The starting design is an antibody Fv directed against a bacterial monooxygenase. Everything said here about structure and binding comes from prediction rather than measurement.

Target: MSLHVVAELRAASGQEDRLRTTLEALIEPSLAEEGAISYQPFVDPNDPRHWVMVEEWTDNDALEAHFRTPHFQHAAKVLEDVLAEPLVVRRLTPA

Starting Fv: VH: EVQLQESGPSLVKPSQTLSLTCSVTGDVEFVPLWSWIRKFPGNKLEYMGYIDDEDDPYYHPSLKSRISITRDTSKNQHYLQLSSVTTEDTATYYCANYSGRYWGEGTLVTVSA VL: DIVLTQSPATLSVTPGDSVSLSCRASQSIDNALHWYQQKSHESPRLLIKYVTTRLSGIPSRFSGSGSGTDFTLSINSVETEDFGMYFCQQSKNEPRTFGGGTKLEIK

Backbone model:
Amino acid sequence: MSLHVVAELRAASGQEDRLRTTLEALIEPSLAEEGAISYQPFVDPNDPRHWVMVEEWTDNDALEAHFRTPHFQHAAKVLEDVLAEPLVVRRLTPA
Amino acid sequence: EVQLQESGPSLVKPSQTLSLTCSVTGDVEFVPLWSWIRKFPGNKLEYMGYIDDEDDPYYHPSLKSRISITRDTSKNQHYLQLSSVTTEDTATYYCANYSGRYWGEGTLVTVSA
Amino acid sequence: DIVLTQSPATLSVTPGDSVSLSCRASQSIDNALHWYQQKSHESPRLLIKYVTTRLSGIPSRFSGSGSGTDFTLSINSVETEDFGMYFCQQSKNEPRTFGGGTKLEIK
Repeated sequence: MSLHVVAELRAASGQEDRLRTTLEALIEPSLAEEGAISYQPFVDPNDPRHWVMVEEWTDNDALEAHFRTPHFQHAAKVLEDVLAEPLVVRRLTPA
Repeated sequence: EVQLQESGPSLVKPSQTLSLTCSVTGDVEFVPLWSWIRKFPGNKLEYMGYIDDEDDPYYHPSLKSRISITRDTSKNQHYLQLSSVTTEDTATYYCANYSGRYWGEGTLVTVSA
Repeated sequence: DIVLTQSPATLSVTPGDSVSLSCRASQSIDNALHWYQQKSHESPRLLIKYVTTRLSGIPSRFSGSGSGTDFTLSINSVETEDFGMYFCQQSKNEPRTFGGGTKLEIK
């Protein structure tokens, strides 16, 4: 049974481009991880500060390993500065 | 949610080293940068420094010769050492994340003979 | 080091008054200016990031403005829970620095 993930991100005013660049740089390295099934960024067409990551991982251990990768940790450094609200990660299973 | 808690002695003698620990719990993987701030009598705040995700510290220039900030990621702790303290170092010491969203409760450290 | 000068040092008001707190930087810090509140016996609380972005849970009566060297925190219709210290802080250059604070107190 795979793990589905929705992560919501909201940039502080004026930090939209830094958020976008950071999330876009995560795509290829994240898809190369063992246990990554899908990793897709979405942006609100009416609010460029609001992004949603829709992800699928083989299990929770794969997701937790993702958080420990160098590419995620480098992104987290930028995100700590640019986000208006804490990163919210929701772990989901299909209904 | 991230919770921070400072611990260490509340009284330190002049010329000794002040040592504090910050213990971090919660969603720590999303907040990799940790800092120390102190508040002097009279409400003046000083950003003492932080340590980044590569263990590179960044210190306030006035403290550079006396300060050490380190971390132990396996324990989710980071540490402040301030050597050769004087009564001028009496303050409330806080740990916080880099962006300042999460703060510990603070611990008063008095430097007195 | 970038020096932030806050004025006034103390502001005495009655609940319901609207107030403005000033923060001036010794050199341009673009938009890298943040505002904190600290009440008695509490830790600092981040109110506003990057001049204007109010954090979740911060009442809408708080707003920020300015750019470059001149910044303002506005509190529209002060409530009794708002009394305490207010600090600005810059993150443009290391070391990060705080202003000297403005004490908002009941008249």

HC and LC mark the heavy and light chains, each numbered sequentially rather than by an antibody scheme. The Fv sits across a helical stretch of the target and the neighbouring loops. In CDR-H1, HC Phe30 rests against target Phe67, Phe72, Leu87 and Val89, while CDR-H3 gathers around target Glu80 and reaches Pro86. LC Lys49, Tyr50 and Thr53 cover the end of the helix at Asp81 and the loops around Ala12 and Ala84. This design is the first baseline, and each variant is built on the best design so far.

## HC E29R

Following HC E29R, the target is predicted to be bound about as well as by the baseline. HC Glu29, in CDR-H1, lies against target Phe67. Arginine keeps that contact and forms a salt bridge with target Glu64, but also comes close to target Arg91. With both charges nearby, either sign probably buys an attraction at the price of a repulsion. Glu29 stays.

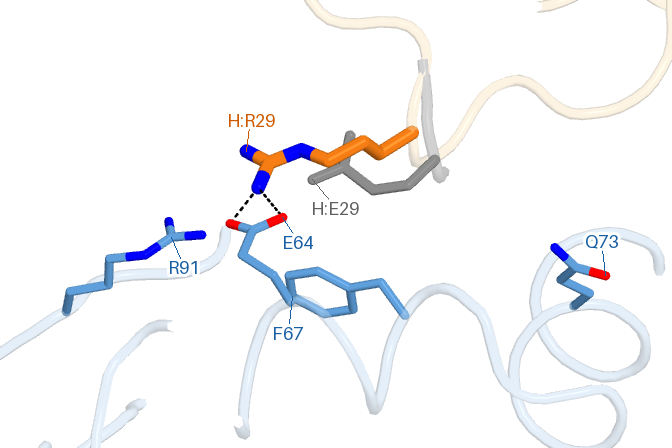
HC E29R, with the old side chain in gray, the new one in orange, and target Glu64, Phe67, Gln73 and Arg91 in blue. Throughout, dashed lines are the polar contacts of just the one model drawn; the discussion ignores those that don't recur across predictions.

## HC P32R

The HC P32R variant probably binds about equally well, according to the prediction. The CDR-H1 proline touches target Ala76, whereas arginine lies against Phe72 and hydrogen-bonds to Glu80 through its backbone. HC Tyr50 also picks up a hydrogen bond to target Lys77. This looks like an even exchange of contacts, and the baseline is unchanged.

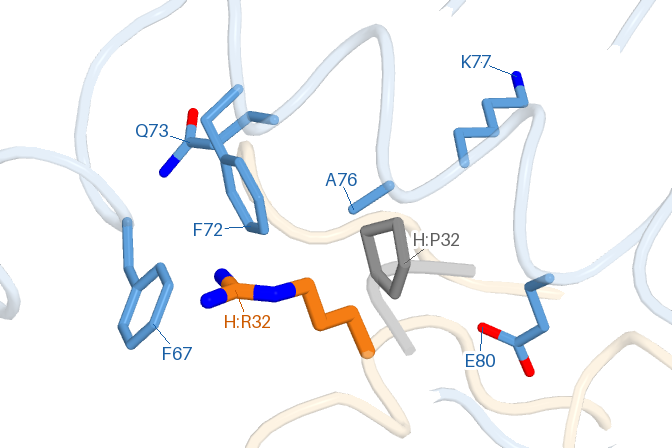
HC P32R among target Phe67, Phe72, Gln73, Ala76, Lys77 and Glu80.

## HC S99K

HC S99K is flagged for a possible large loss of predicted affinity. HC Ser99, in CDR-H3, sits against target Glu80, and a lysine might seem a natural partner for that acid. The variant cannot be placed reliably on the target, however, so there are no new contacts to read. A long side chain may simply not fit here. Serine is kept.

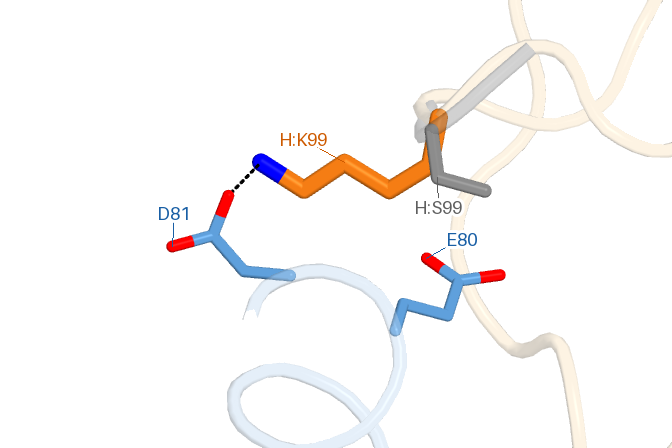
HC S99K beside target Glu80 and Asp81.

## LC Y50L

With LC Y50L, the target is expected to be bound far more weakly than by the baseline. LC Tyr50, in CDR-L2, lies against target Ala12, Gln15 and Asp81 and hydrogen-bonds to Asp81. Leucine retains only the Gln15 contact. It has neither the broad ring nor the hydroxyl, which likely leaves it unable to span the gap between loop and helix. Tyrosine stays.

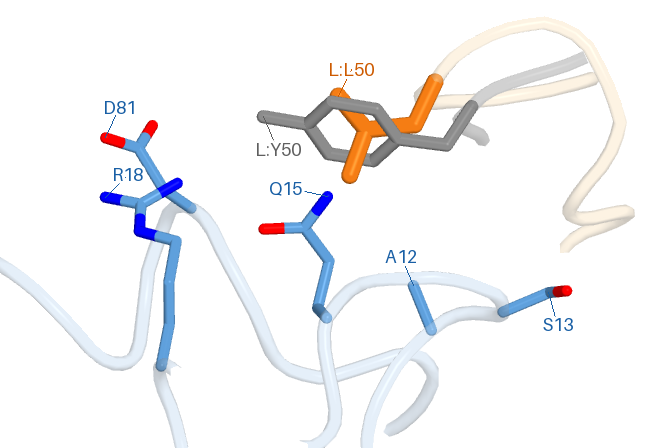
LC Y50L with target Ala12, Ser13, Gln15, Arg18 and Asp81.

## HC R101K

The HC R101K variant probably binds worse, as modelled. HC Arg101, in CDR-H3, rests on target Pro86, while lysine finds no stable contact with the target. New contacts elsewhere, including a hydrogen bond from LC Thr52 to target Ser13, do not make up the difference. Since the charge is conserved, the lost packing is the likelier cause. The substitution is dropped.

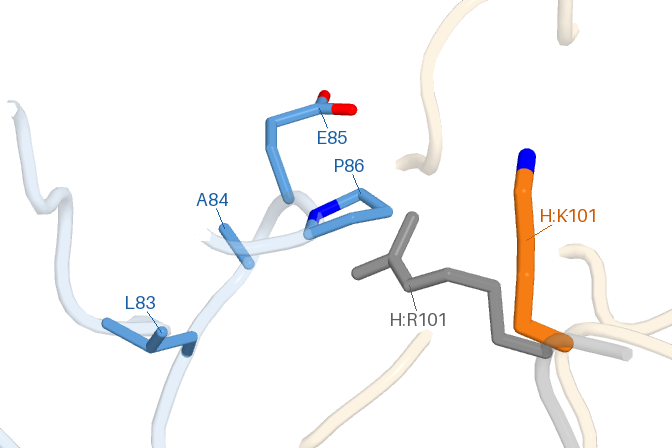
HC R101K next to target Leu83, Ala84, Glu85 and Pro86.

## HC R101V

HC R101V comes out as probably neutral for predicted affinity. Valine removes the charge but keeps the contact with target Pro86, and the neighbouring HC Tyr102 now touches that proline too. Taken with the lysine result, this suggests that covering the nonpolar ring of Pro86 matters more than carrying a positive charge. With no gain, the baseline keeps Arg101.

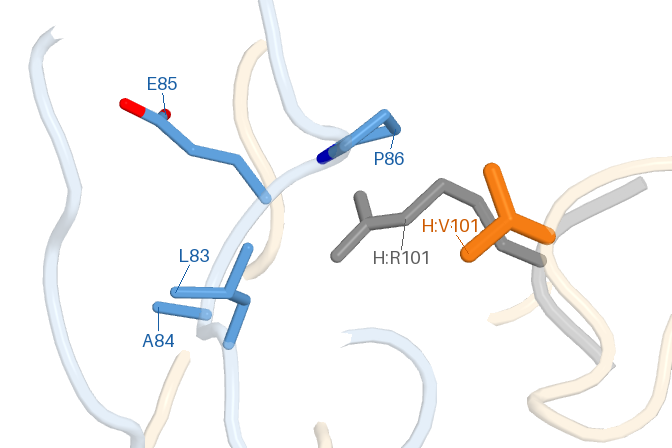
HC R101V next to target Leu83, Ala84, Glu85 and Pro86.

## HC N97D

After HC N97D, binding is predicted to be weaker than in the baseline. HC Asn97, in CDR-H3, hydrogen-bonds to target Glu80. Aspartate has nearly the same shape, but it loses the bond and sets one carboxylate beside another. Swapping a donor for a repelling charge plausibly explains the loss, despite new hydrogen bonds from LC Asn31 and Thr52 to target Ser13. Asparagine remains.

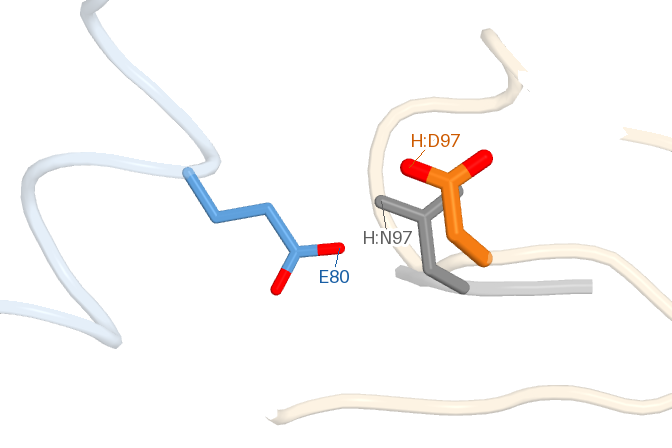
HC N97D facing target Glu80.

## HC V31I

The HC V31I variant is computed to bind about as well as the baseline. HC Val31, in CDR-H1, lies against target Glu80. Isoleucine, though larger, only grazes it, and HC Pro32 comes into contact with Glu80 instead. The loop seems to absorb the extra carbon without profiting from it, so valine stays.

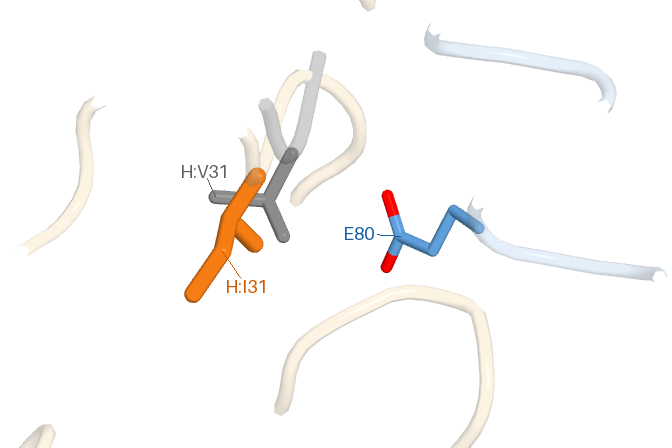
HC V31I near target Glu80.

## LC K49H

LC K49H brings a possible loss of predicted affinity. LC Lys49 is a framework residue that hydrogen-bonds to the backbone of target Glu80, Asp81 and Leu83. The end of a helix exposes carbonyl oxygens, which suit a charged amine on a long arm. Histidine, shorter and mostly neutral, reaches only the Asp81 backbone. That probably accounts for the loss, even though HC Arg101 now bonds to the Leu83 backbone. Lysine is retained.

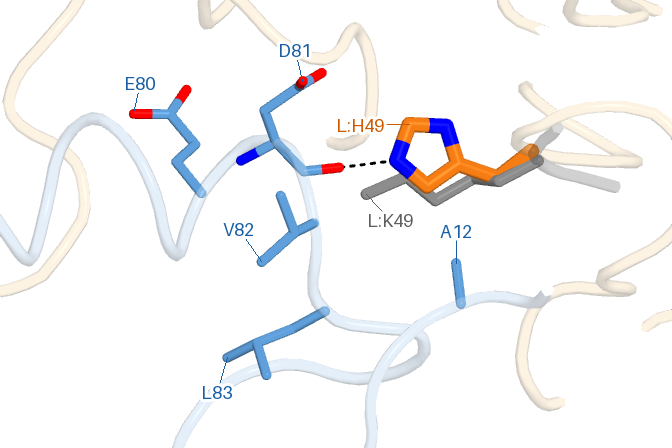
LC K49H with target Ala12, Glu80, Asp81, Val82 and Leu83.

## LC Y50T

Following LC Y50T, the target is predicted to be bound far worse than by the baseline. Threonine makes no lasting contact where tyrosine touches target Ala12, Gln15 and Asp81. It does have a hydroxyl, but presumably holds it too close to the backbone to reach Asp81. The baseline stands.

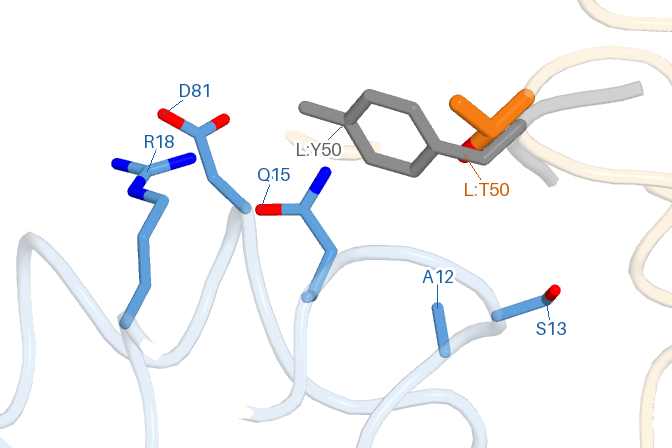
LC Y50T with target Ala12, Ser13, Gln15, Arg18 and Asp81.

## LC K49N

The LC K49N variant probably binds much worse, by the same prediction. Asparagine bonds to the backbone of target Leu83 but loses Glu80 and Asp81, and the adjacent LC Tyr50 no longer packs against Asp81. As with histidine, a shorter donor seems unable to do the lysine's job, and disturbing the tyrosine may add to the cost. Lys49 stays.

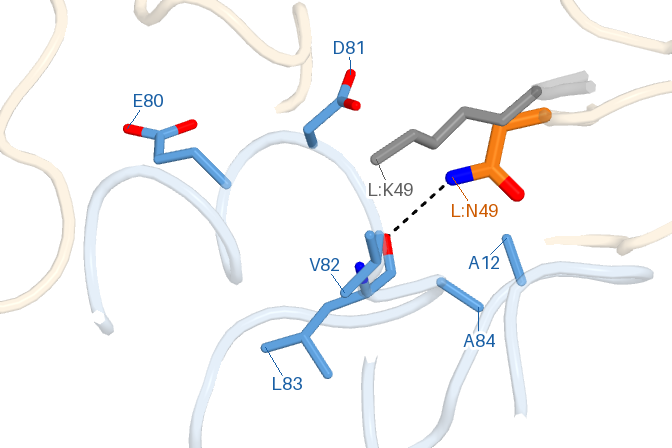
LC K49N with target Ala12, Glu80, Asp81, Val82, Leu83 and Ala84.

## HC D53N

HC D53N is flagged for a possible gain in predicted affinity. HC Asp53, in CDR-H2, only brushes target Gln73, His74 and Lys77. Asparagine hydrogen-bonds to the Gln73 backbone and settles against Lys77. HC Asp52 also comes to rest on Lys77, and HC Pro32 on target Glu80. An amide can donate to a backbone carbonyl where a carboxylate cannot, which likely draws this loop onto the helix. This variant becomes the baseline.

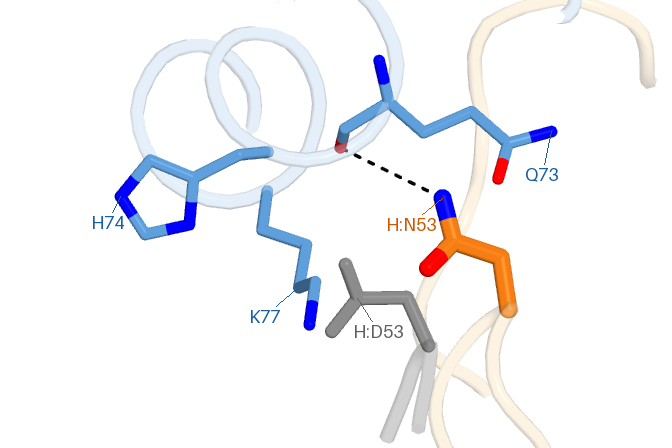
HC D53N alongside target Gln73, His74 and Lys77.

## HC S99A

With HC S99A added, the target is expected to be bound as well as by the new baseline. HC Ser99 here lies against target Glu80 and hydrogen-bonds to it through the backbone, and alanine does the same. The hydroxyl therefore appears dispensable. Given the lysine result, small size may be what counts. The substitution is not carried forward.

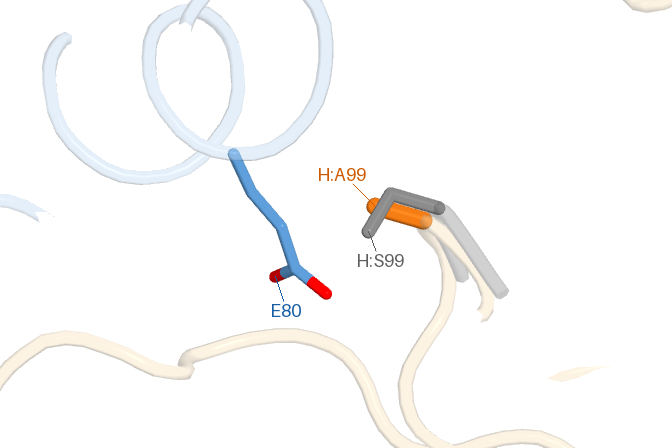
HC S99A beside target Glu80.

## HC Y98G

The HC Y98G variant probably binds better, as computed. HC Tyr98, in CDR-H3, hydrogen-bonds to target Glu80 through its backbone, and glycine preserves that bond without the ring. The backbone bond from HC Leu33 to Glu80 is lost, so the contacts do not explain the gain. Glycine may let the loop adopt a less strained shape, but that is conjecture. The baseline now carries HC D53N/Y98G.

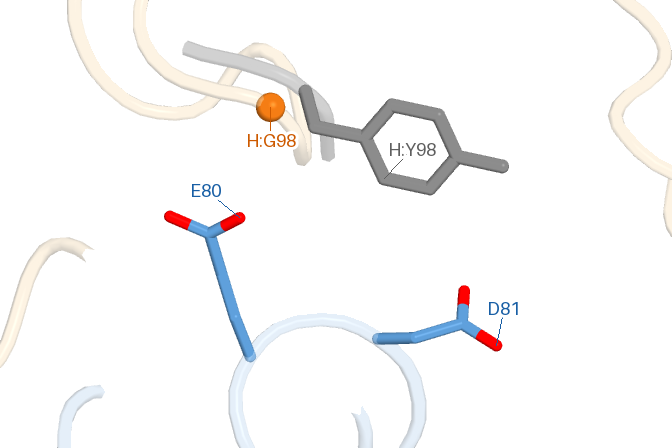
HC Y98G near target Glu80 and Asp81.

## LC Y50L on the current baseline

LC Y50L here points to a large loss of predicted affinity. In this baseline LC Tyr50 hydrogen-bonds to target Arg18 as well as Asp81, and still touches Ala12 and Gln15. Leucine again keeps only Gln15, and HC Asp52 loses its packing on target Lys77. The heavy-chain improvements apparently do not reduce the need for tyrosine, which stays.

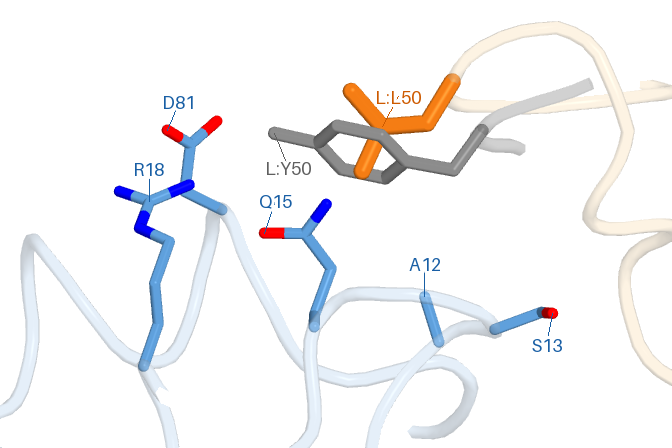
LC Y50L with target Ala12, Ser13, Gln15, Arg18 and Asp81.

## HC N53M

After HC N53M, the target is predicted to be bound worse than by the baseline. Methionine lies against target Gln73, as asparagine does, but cannot donate a hydrogen bond to its backbone. HC Ser99 also loses its backbone bond to target Glu80. Both aspartate and methionine lack a side-chain donor, which supports the idea that the amide is what helps here. Asn53 is kept.

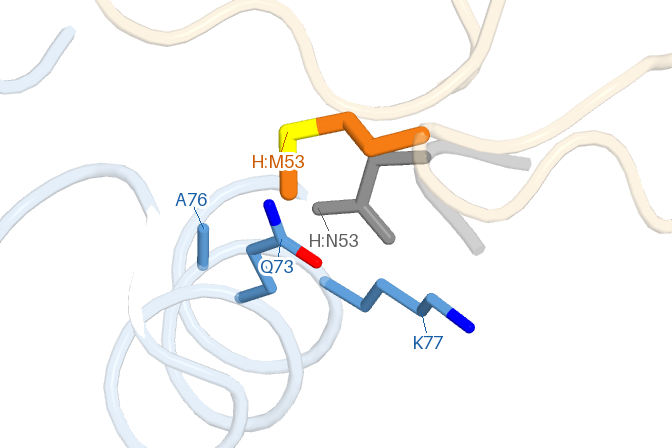
HC N53M alongside target Gln73, Ala76 and Lys77.

## LC Y50P

The LC Y50P variant probably binds far worse, as modelled. No trustworthy arrangement of the complex emerges, so its contacts cannot be compared. Proline lacks the ring and hydroxyl with which tyrosine engages target Ala12, Gln15, Arg18 and Asp81, and it may also distort CDR-L2. The baseline is unchanged.

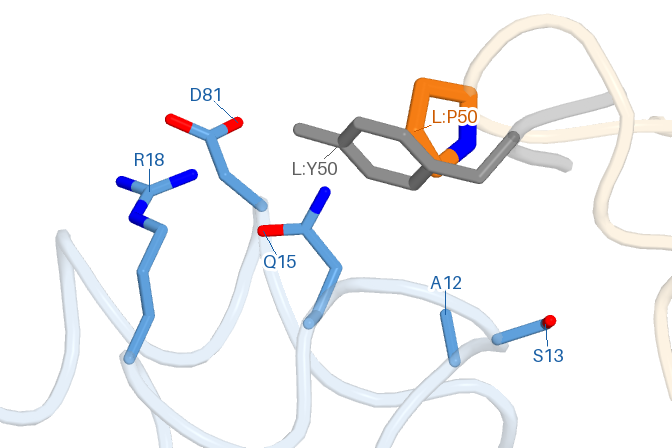
LC Y50P with target Ala12, Ser13, Gln15, Arg18 and Asp81.

## The final design

The best design is HC D53N/Y98G. It is predicted to bind far better than the start, and its interface is modelled with confidence.

Final Fv: VH: EVQLQESGPSLVKPSQTLSLTCSVTGDVEFVPLWSWIRKFPGNKLEYMGYIDNEDDPYYHPSLKSRISITRDTSKNQHYLQLSSVTTEDTATYYCANGSGRYWGEGTLVTVSA VL: DIVLTQSPATLSVTPGDSVSLSCRASQSIDNALHWYQQKSHESPRLLIKYVTTRLSGIPSRFSGSGSGTDFTLSINSVETEDFGMYFCQQSKNEPRTFGGGTKLEIK

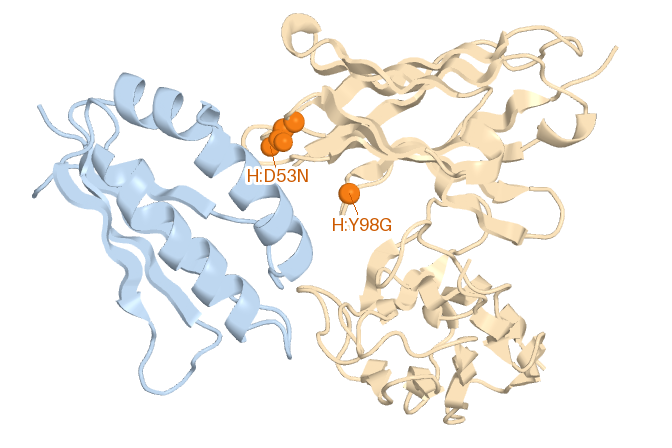
The final complex, with the target in pale blue, the binder in pale orange and the side chains that differ from the start as orange spheres.

## What the target wants

The predictions favor a binder that surrounds the end of the helix at target Glu80 and Asp81 with hydrogen-bond donors. LC 49 does best as lysine, reaching the backbone there and at Leu83. LC 50 does best as tyrosine, linking Asp81 to Ala12, Gln15 and Arg18. In CDR-H3, target Glu80 is suited by a neutral amide at HC 97, glycine at HC 98 and serine or alanine at HC 99.

Further along the helix, the predictions favor asparagine at HC 53 for the backbone of target Gln73, while HC Asp52 and Glu54 form salt bridges with target Lys77 in the final model. HC 101 should cover target Pro86, as arginine and valine both do. HC Phe30 still occupies the hydrophobic patch around target Phe67 and Phe72, although no substitution tests its importance. The changes tried at HC 29, 31 and 32 make little difference.

The things to avoid, on these predictions, are an acid at HC 97, lysine at HC 99 or 101, a side chain that cannot donate a hydrogen bond at HC 53, and shorter replacements for LC Lys49 or Tyr50.